# An antibody Fv against a bacterial flavin reductase-like protein

The Fv covered a mostly polar surface of a bacterial flavin reductase-like domain-containing protein. Its heavy chain lay over a short, charged helix and the loop leading into it, while its light chain reached a neighbouring patch with more hydrophobic character. All structures and binding effects here were computed, and none was measured in a laboratory.

Target sequence: MDVHEDDSPTLREVMSSYPTGVTIVAGCDEDGQPYGLTVNSFTSVSLEPPLVLVCIGHTSTSHDRLVAASHFAVNVLSSGQSDLAMRFASEPSEGRFDDVSWRASEYGVPILEETTAWLECRMHAVLDGGDHSIVVGHVLRASAGDRPALLFHRGRLSPTAP

Starting Fv: VH: QVQLVQSGAEVKKPGSSVKVSCKASGGSFSRNRVSWVRQAPGQGLEYLGYIIPAVDITNYNEKFKGRVTITADKSTSTAYMELSSLRSEDTAVYYCARRLESSKDVPYETEVWGQGTMVTVSS VL: DVVMTQSPLSLPVTLGQPASISCRSSQSLEFEFGVSQLNWFQQRPGQSPRRLIYKAIFRASGVPDRFSGSGSGTDFTLKISRVEAEDVGVYYCMQIVTTPPTFGQGTKLEIK

This is the structural model for those sequences.
Amino acid sequence: MDVHEDDSPTLREVMSSYPTGVTIVAGCDEDGQPYGLTVNSFTSVSLEPPLVLVCIGHTSTSHDRLVAASHFAVNVLSSGQSDLAMRFASEPSEGRFDDVSWRASEYGVPILEETTAWLECRMHAVLDGGDHSIVVGHVLRASAGDRPALLFHRGRLSPTAP
Amino acid sequence: QVQLVQSGAEVKKPGSSVKVSCKASGGSFSRNRVSWVRQAPGQGLEYLGYIIPAVDITNYNEKFKGRVTITADKSTSTAYMELSSLRSEDTAVYYCARRLESSKDVPYETEVWGQGTMVTVSS
Amino acid sequence: DVVMTQSPLSLPVTLGQPASISCRSSQSLEFEFGVSQLNWFQQRPGQSPRRLIYKAIFRASGVPDRFSGSGSGTDFTLKISRVEAEDVGVYYCMQIVTTPPTFGQGTKLEIK
């Protein structure tokens, strides 16, 4: 299946038809300051060992800190958190955590409140993904709740149906 | 305070190699990439590549692949750019730069450049 | 490679007057979530480049508010509302959406 330059959809346009959840991938730097960014390229990798991955663009604000981190969190956003998704996708990146309800996990990474799920990960591998880094996490802890997920589809954030 | 200090000017013959150093102070050396950019006299800027020292990830402009090697020494907080098989068109000022993401001491993203290293290739 | 085209290449300006520099890319610079990945740099005579604007519209730390960026997609503009003597130098746009990052040719701003 090839994408033609003239009148064919771009890869970005084609992939936008694939609905995803929305996450905030977050960590803390050496000074204890939280950082995070909105990511929808999240998927499971393995159950044994328990592995997940996220794809982080090389130009993303938090890329260098994340790929160098020992631990990170994946916060799977609920349907009520579309404003948070936009905040962590937008500029400026400073102050993203101002007035955000979060707590530090056992390993010091930000777990956001009122999400549909969260995972605490140890860094397992960073692999070459072209213009992205494929960040593989070994899951140390995870939790899922009852809140409906936030959906990203064709460039739009929407709640999932109850 | 974040600083990048580069090694001194060099005069090289065609066919030889040059290795420019970039010593960093302030901020986490291992967690922040070091990028390399050059500027030929009277010309614009040209990107060479970067390294992320913590994970030893490098990325090179394909135009220079095979001739450029970017390395880092975490123990001395120093990045290096080596360019081999030098030609007269490699005469340029070579800059290193770091993108520093927000931290407690610097609450916003910054970008710091070294002072530049003139490399002259002449026969 | 993505080609970045600046205009004008030479920009003489009277002190206190506005200045405007255009940058056009050979392809869209929009990246994740619609953010355009374009930087503007200033290089004063004899100095290293300094980033003024990132992601097309955001002023970098310490940059005076007389500098502003606008545009998205393929067409971008750097504006200086009132040129001061310290603004003399060469201005570059740079895209970072595609490897390798690429720069425009530069616009030399001079006081006439």

Numbering is sequential along each chain. Binder residues are marked heavy or light, and all others belong to the target.

## CDR-L1 and the CDR-H3 backbone

I'd call heavy S102N + light F33H a loser for predicted binding. In the starting design, the heavy S102 backbone hydrogen-bonded to R65, and light F33 rested against T38, A89 and F152. The variant could not be placed reliably on the target. A polar imidazole may have suited that patch poorly, but either substitution could have been responsible.

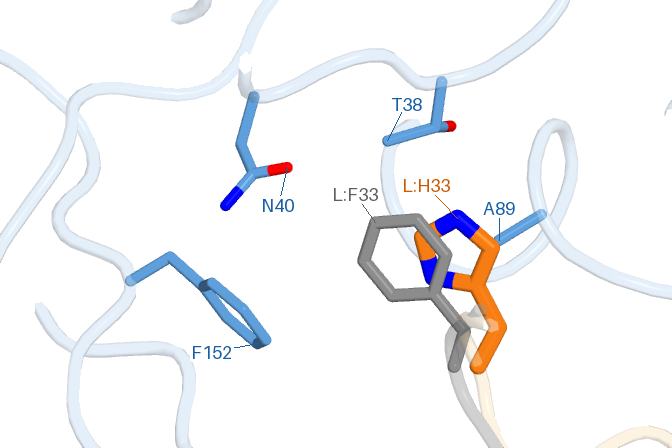
Light F33H, with the old side chain gray, the new one orange, and target T38, N40, A89 and F152 blue. In every panel, a dashed line is a polar contact in that particular model; a bond that most other predictions lack is treated as absent in the text.

Introducing light E32Y lowered predicted binding sharply. The glutamate had hydrogen-bonded to H132, and with tyrosine there was no dependable pose. I suspect the site needed the carboxylate or lacked room for a ring.

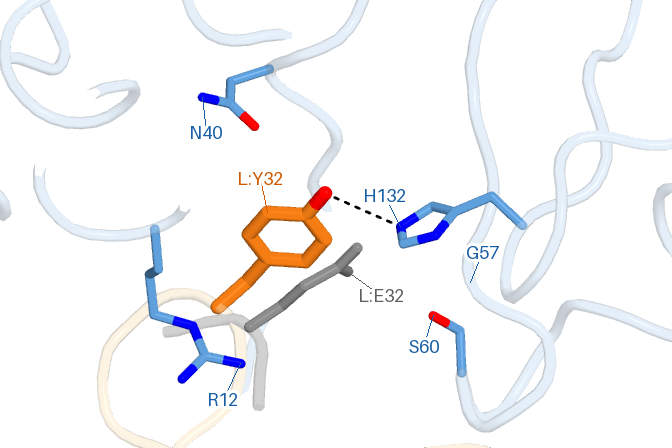
Light E32Y among target R12, N40, S60 and H132.

With light E30D engineered in, the Fv was predicted to be an essentially unchanged partner. Both acids only grazed R12, so shortening the side chain presumably had little to disturb. The starting design remained the running best.

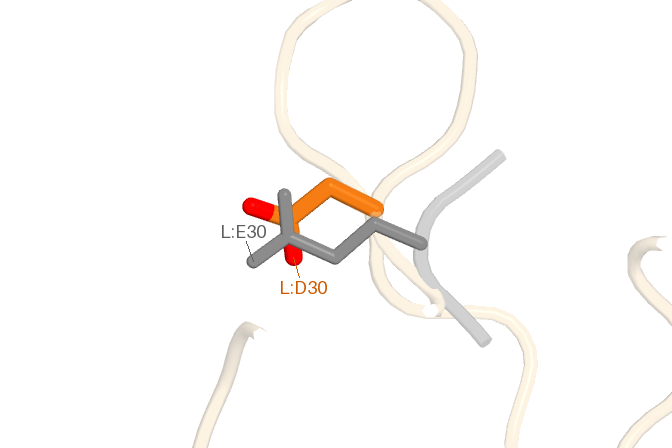
Light E30D, with no target residue near enough to draw.

The light F31D variant, modelled in complex, was seemingly a far stronger binder and became the running best. The phenylalanine had leaned on H132, whereas the aspartate only brushed R12. Elsewhere, heavy E109 settled against T61 and light V35 against S90, while light K55 lost its hydrogen bond to T61 and its salt bridge to E91. An acid near R12 may have been electrostatically favorable, though so faint a contact hardly explains the size of the gain.

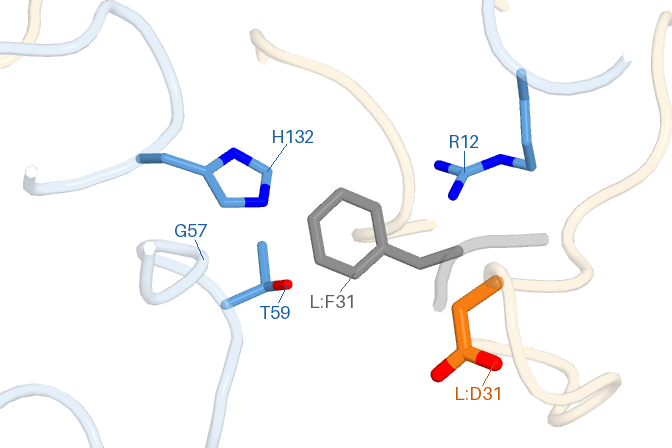
Light F31D beside target R12, G57, T59 and H132.

## CDR-L2 and the heavy-chain loops

The binder with light F58V was predicted to underperform the running best badly. Both side chains lay against P92, so the contacts gave no clear reason. An aromatic face may cover a proline ring better than a small, branched valine can.

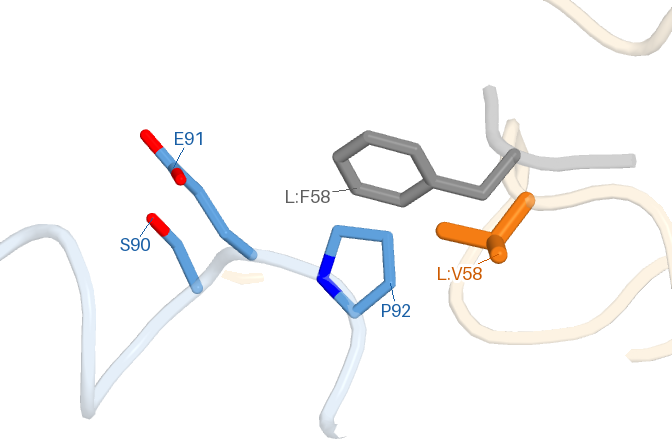
Light F58V near target S90, E91 and P92.

The heavy V55Y form gripped the target much less tightly in the model. Tyrosine kept the valine's contacts with V67 and V126 and added a hydrogen bond to the V67 backbone, but heavy R33 no longer nestled against D64. The extra bulk may have shifted the neighbouring loop at a cost the new bond could not repay.

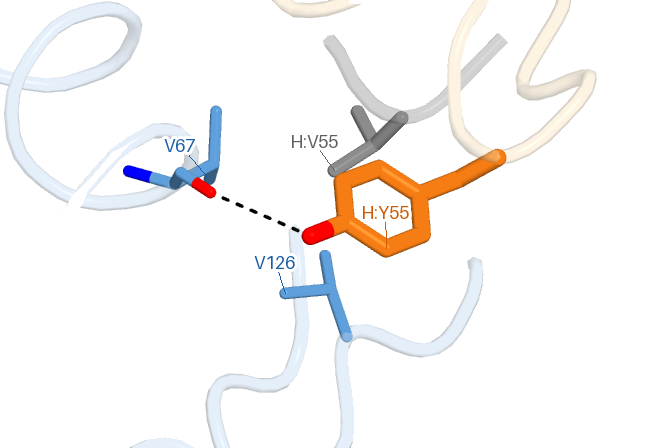
Heavy V55Y alongside target V67 and V126.

I'd call heavy Y50S + heavy S103I a loser by a wide margin for predicted binding. Heavy Y50 had both pressed against H58 and hydrogen-bonded to it, while serine made no lasting contact. Heavy position 103 stayed at the margin near D29. Losing the tyrosine looked the likelier cause, though the pair did not separate the two effects.

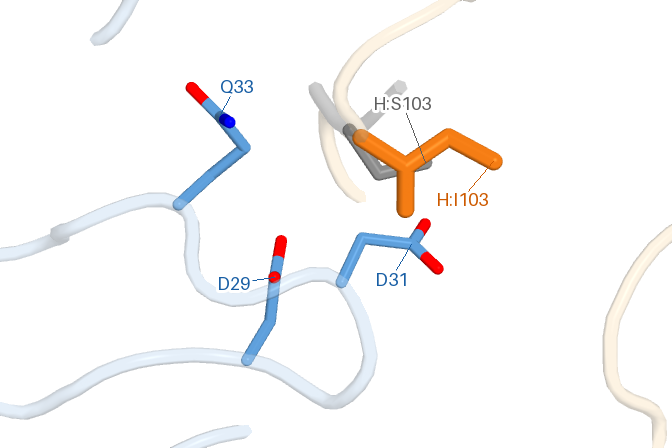
Heavy S103I near target D29, D31 and Q33.

Introducing heavy I52R + heavy E101S cut predicted binding severely and left no trustworthy pose. Heavy I52 had only skimmed H63, D64 and V67. Heavy E101, however, had lain against T61, S62 and R65, with a hydrogen bond to the S62 backbone and a salt bridge to R65. Removing that anchor, crowding the helix with arginine, or both could account for the result.

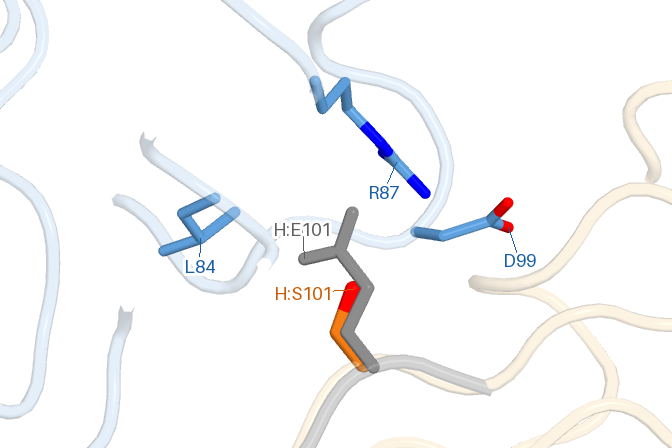
Heavy E101S, with the old binder superposed on the new pose and target L84, R87 and D99 drawn.

With heavy R31K + heavy S102P engineered in, the Fv was predicted to be a tighter partner, and both substitutions were carried forward. Lysine preserved the arginine's salt bridge to target E30 and its contact with A68. Proline kept the backbone hydrogen bond to R65 and touched S93 where serine had touched E94, while heavy E109 left T61. Proline may have stiffened CDR-H3 in a useful conformation, but neither substitution was tested alone.

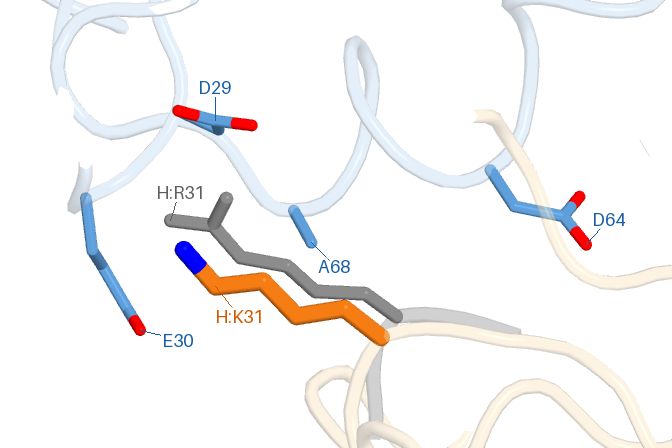
Heavy R31K among target D29, E30, D64 and A68.

## CDR-L1 beside R12

The light D31A variant was seemingly a far weaker binder in the modelled complex. Alanine, like aspartate, made only glancing contact with R12. Around it, light E32 lost a salt bridge to R12 and light F33 lost contact with N40, although heavy E101 gained contacts on the helix. Since aspartate beat both a large and a small nonpolar residue here, I infer that its charge or polarity helped seat the loop.

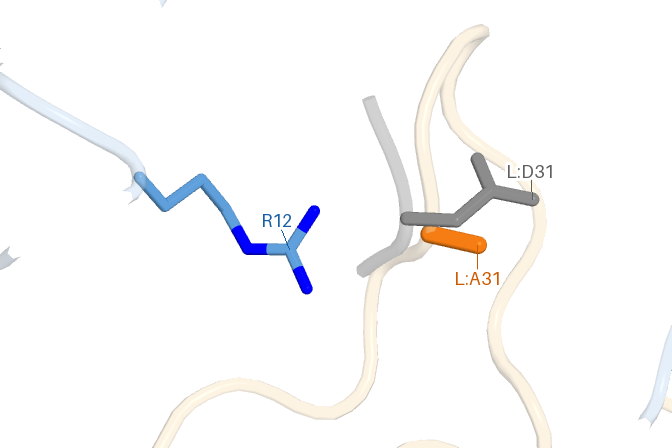
Light D31A next to target R12.

The binder with light E30L matched the running best in predicted binding and was not kept. Leucine stayed at the fringe of R12, and light Y54 picked up a contact with P92. Unlike its neighbour, this position apparently had no need of a charge.

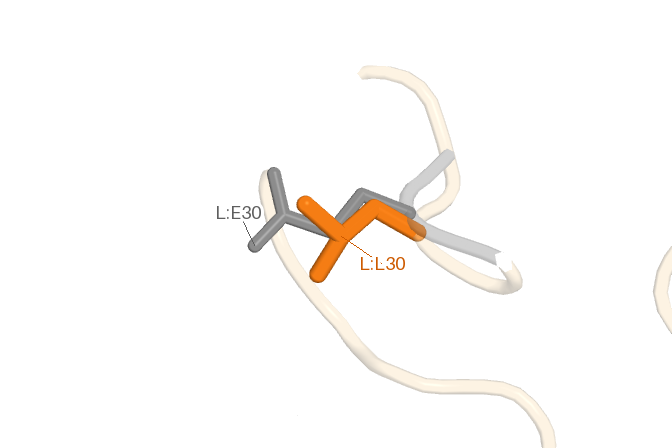
Light E30L, with no target residue within drawing range.

## CDR-H2, the CDR-H3 tip and the F152 patch

The heavy V55L + heavy S103H form was computed to grip less tightly. Leucine reached V126 as well as V67, while histidine remained peripheral, near D29 and Q33. The contacts did not explain the loss. It echoed the tyrosine result at heavy position 55, though the histidine could also have contributed.

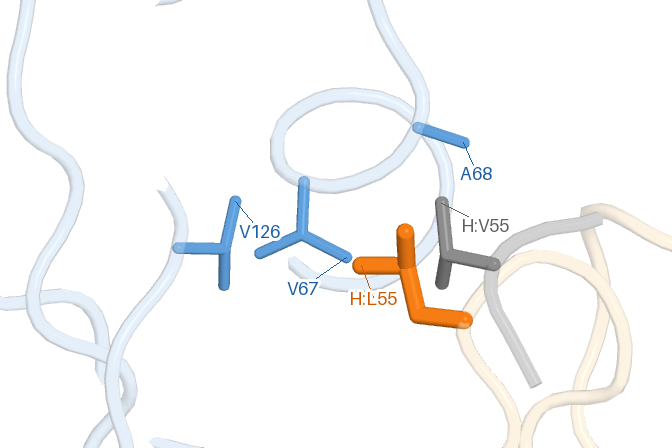
Heavy V55L beside target V67, A68 and V126.

I'd call heavy P107R neutral for predicted binding, and the running best stood. Both residues only grazed E94. Arginine formed no salt bridge, so merely placing an opposite charge nearby seemed insufficient.

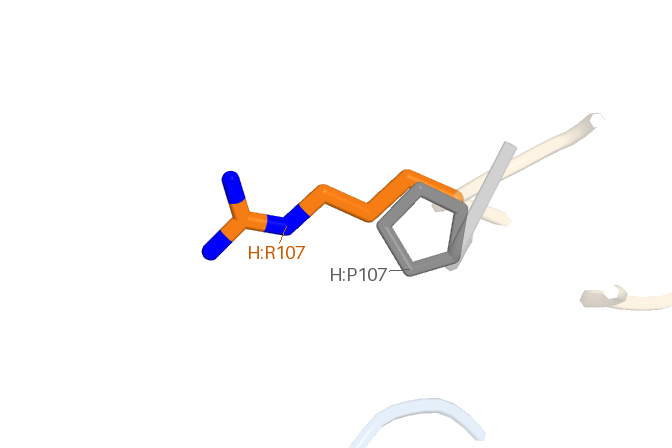
Heavy P107R, with no target residue close enough to show.

Introducing heavy S103Y + light F33H lowered predicted binding steeply. Tyrosine stayed at the edge by D29. Histidine retained A89 but gave up the phenylalanine's contacts with T38, N40 and F152. The light E32 salt bridge to R12 and the light V35 contact with S90 also went, even as light K55 regained T61 and E91. Both variants carrying light F33H fared worse, suggesting that this patch preferred a hydrophobic ring, although neither isolated the substitution.

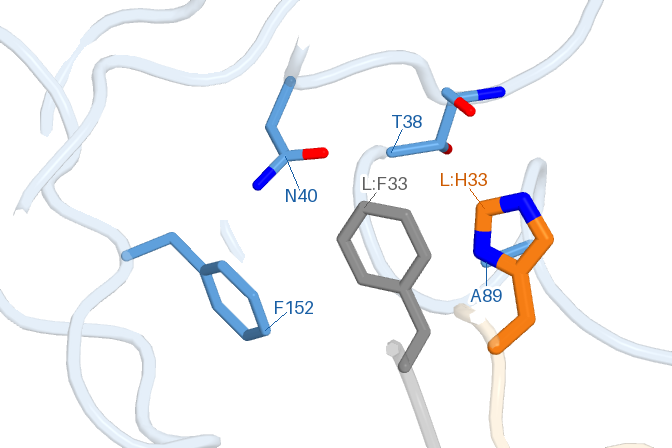
Light F33H with target T38, N40, A89 and F152.

## The heavy chain around H58 and D64

With heavy R33S engineered in, the Fv was predicted to be a tighter partner and became the running best. Arginine had made a salt bridge to D64 and hydrogen bonds to H63 and the H58 backbone. Serine gave these up, but kept the backbone hydrogen bond to D64 and added one from its hydroxyl. Heavy I52 now closed onto H58 and H63, and heavy V55 onto V126, although light E32 lost its salt bridge to R12. The smaller residue probably let CDR-H2 sit closer.

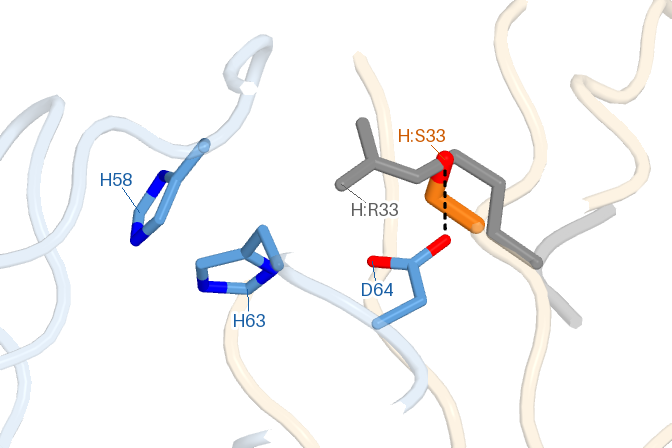
Heavy R33S beside target H58, H63 and D64.

The heavy Y50I variant, as modelled, was seemingly no different as a binder and was not retained. Isoleucine lost the hydrogen bond to H58 and scarcely reached that residue, and heavy V55 left V67. New contacts may have compensated: heavy I57 met V126, light T99 hydrogen-bonded to D131, and the light V97 backbone bonded to R12. Tyrosine was therefore replaceable, at least in this background.

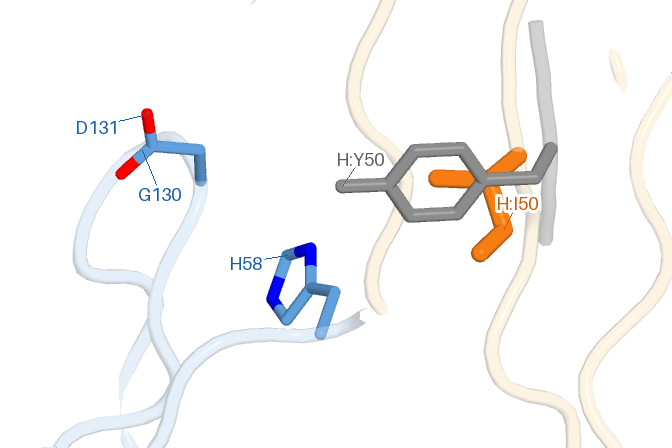
Heavy Y50I near target H58, G130 and D131.

The binder with heavy N32E was predicted to match the running best and was also set aside. Asparagine and glutamate both only brushed D64, presumably too lightly for the added negative charge to matter.

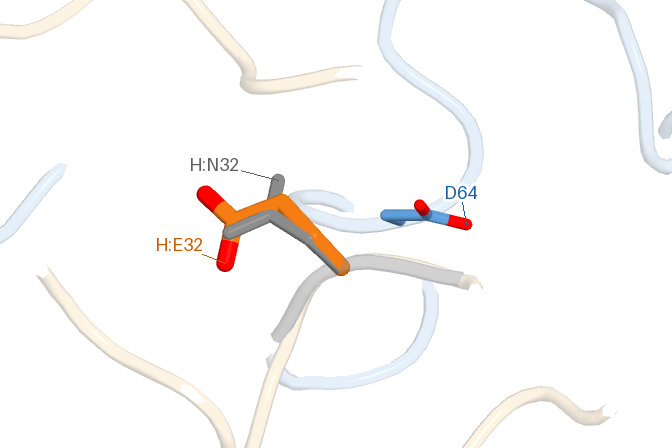
Heavy N32E next to target D64.

## The whole interface

The best design overall carried heavy R31K + heavy R33S + heavy S102P + light F31D. It had a confidently modelled interface and was predicted to bind far better than the start.

Final Fv: VH: QVQLVQSGAEVKKPGSSVKVSCKASGGSFSKNSVSWVRQAPGQGLEYLGYIIPAVDITNYNEKFKGRVTITADKSTSTAYMELSSLRSEDTAVYYCARRLEPSKDVPYETEVWGQGTMVTVSS VL: DVVMTQSPLSLPVTLGQPASISCRSSQSLEDEFGVSQLNWFQQRPGQSPRRLIYKAIFRASGVPDRFSGSGSGTDFTLKISRVEAEDVGVYYCMQIVTTPPTFGQGTKLEIK

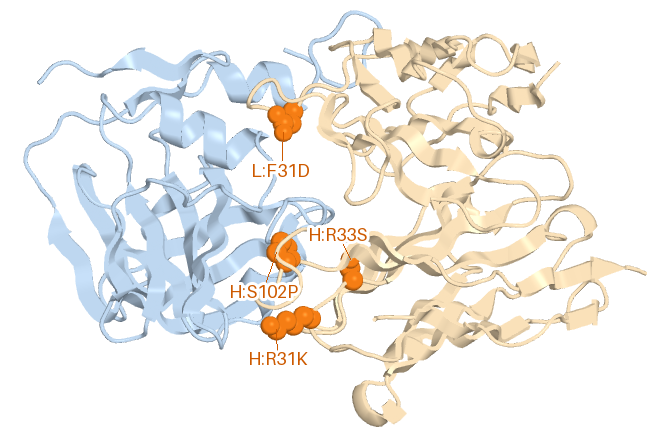
The final complex, with the target pale blue, the binder pale orange and the side chains that differ from the start as orange spheres.

On the heavy chain, the predictions favor complementary charges against the target helix, with heavy R99 paired to D64 and heavy E101 to R65. Beside them, they prefer a small hydrogen-bonding serine to arginine at heavy position 33, with compact hydrophobes at heavy I52 and heavy V55 covering H58, H63, V67 and V126. Heavy K31 and heavy P102 are supported only as a pair.

On the light chain, they favor acids at light positions 31 and 32, phenylalanine at light 58 against P92, and probably another at light 33 against T38, N40, A89 and F152. Light 30 and heavy 32, 50 and 107 each tolerated change without benefit. The predictions argue against nonpolar residues at light 31, tyrosine at light 32 or heavy 55, and shrinking light 58 to valine, even where the new residue keeps its partner or adds a hydrogen bond.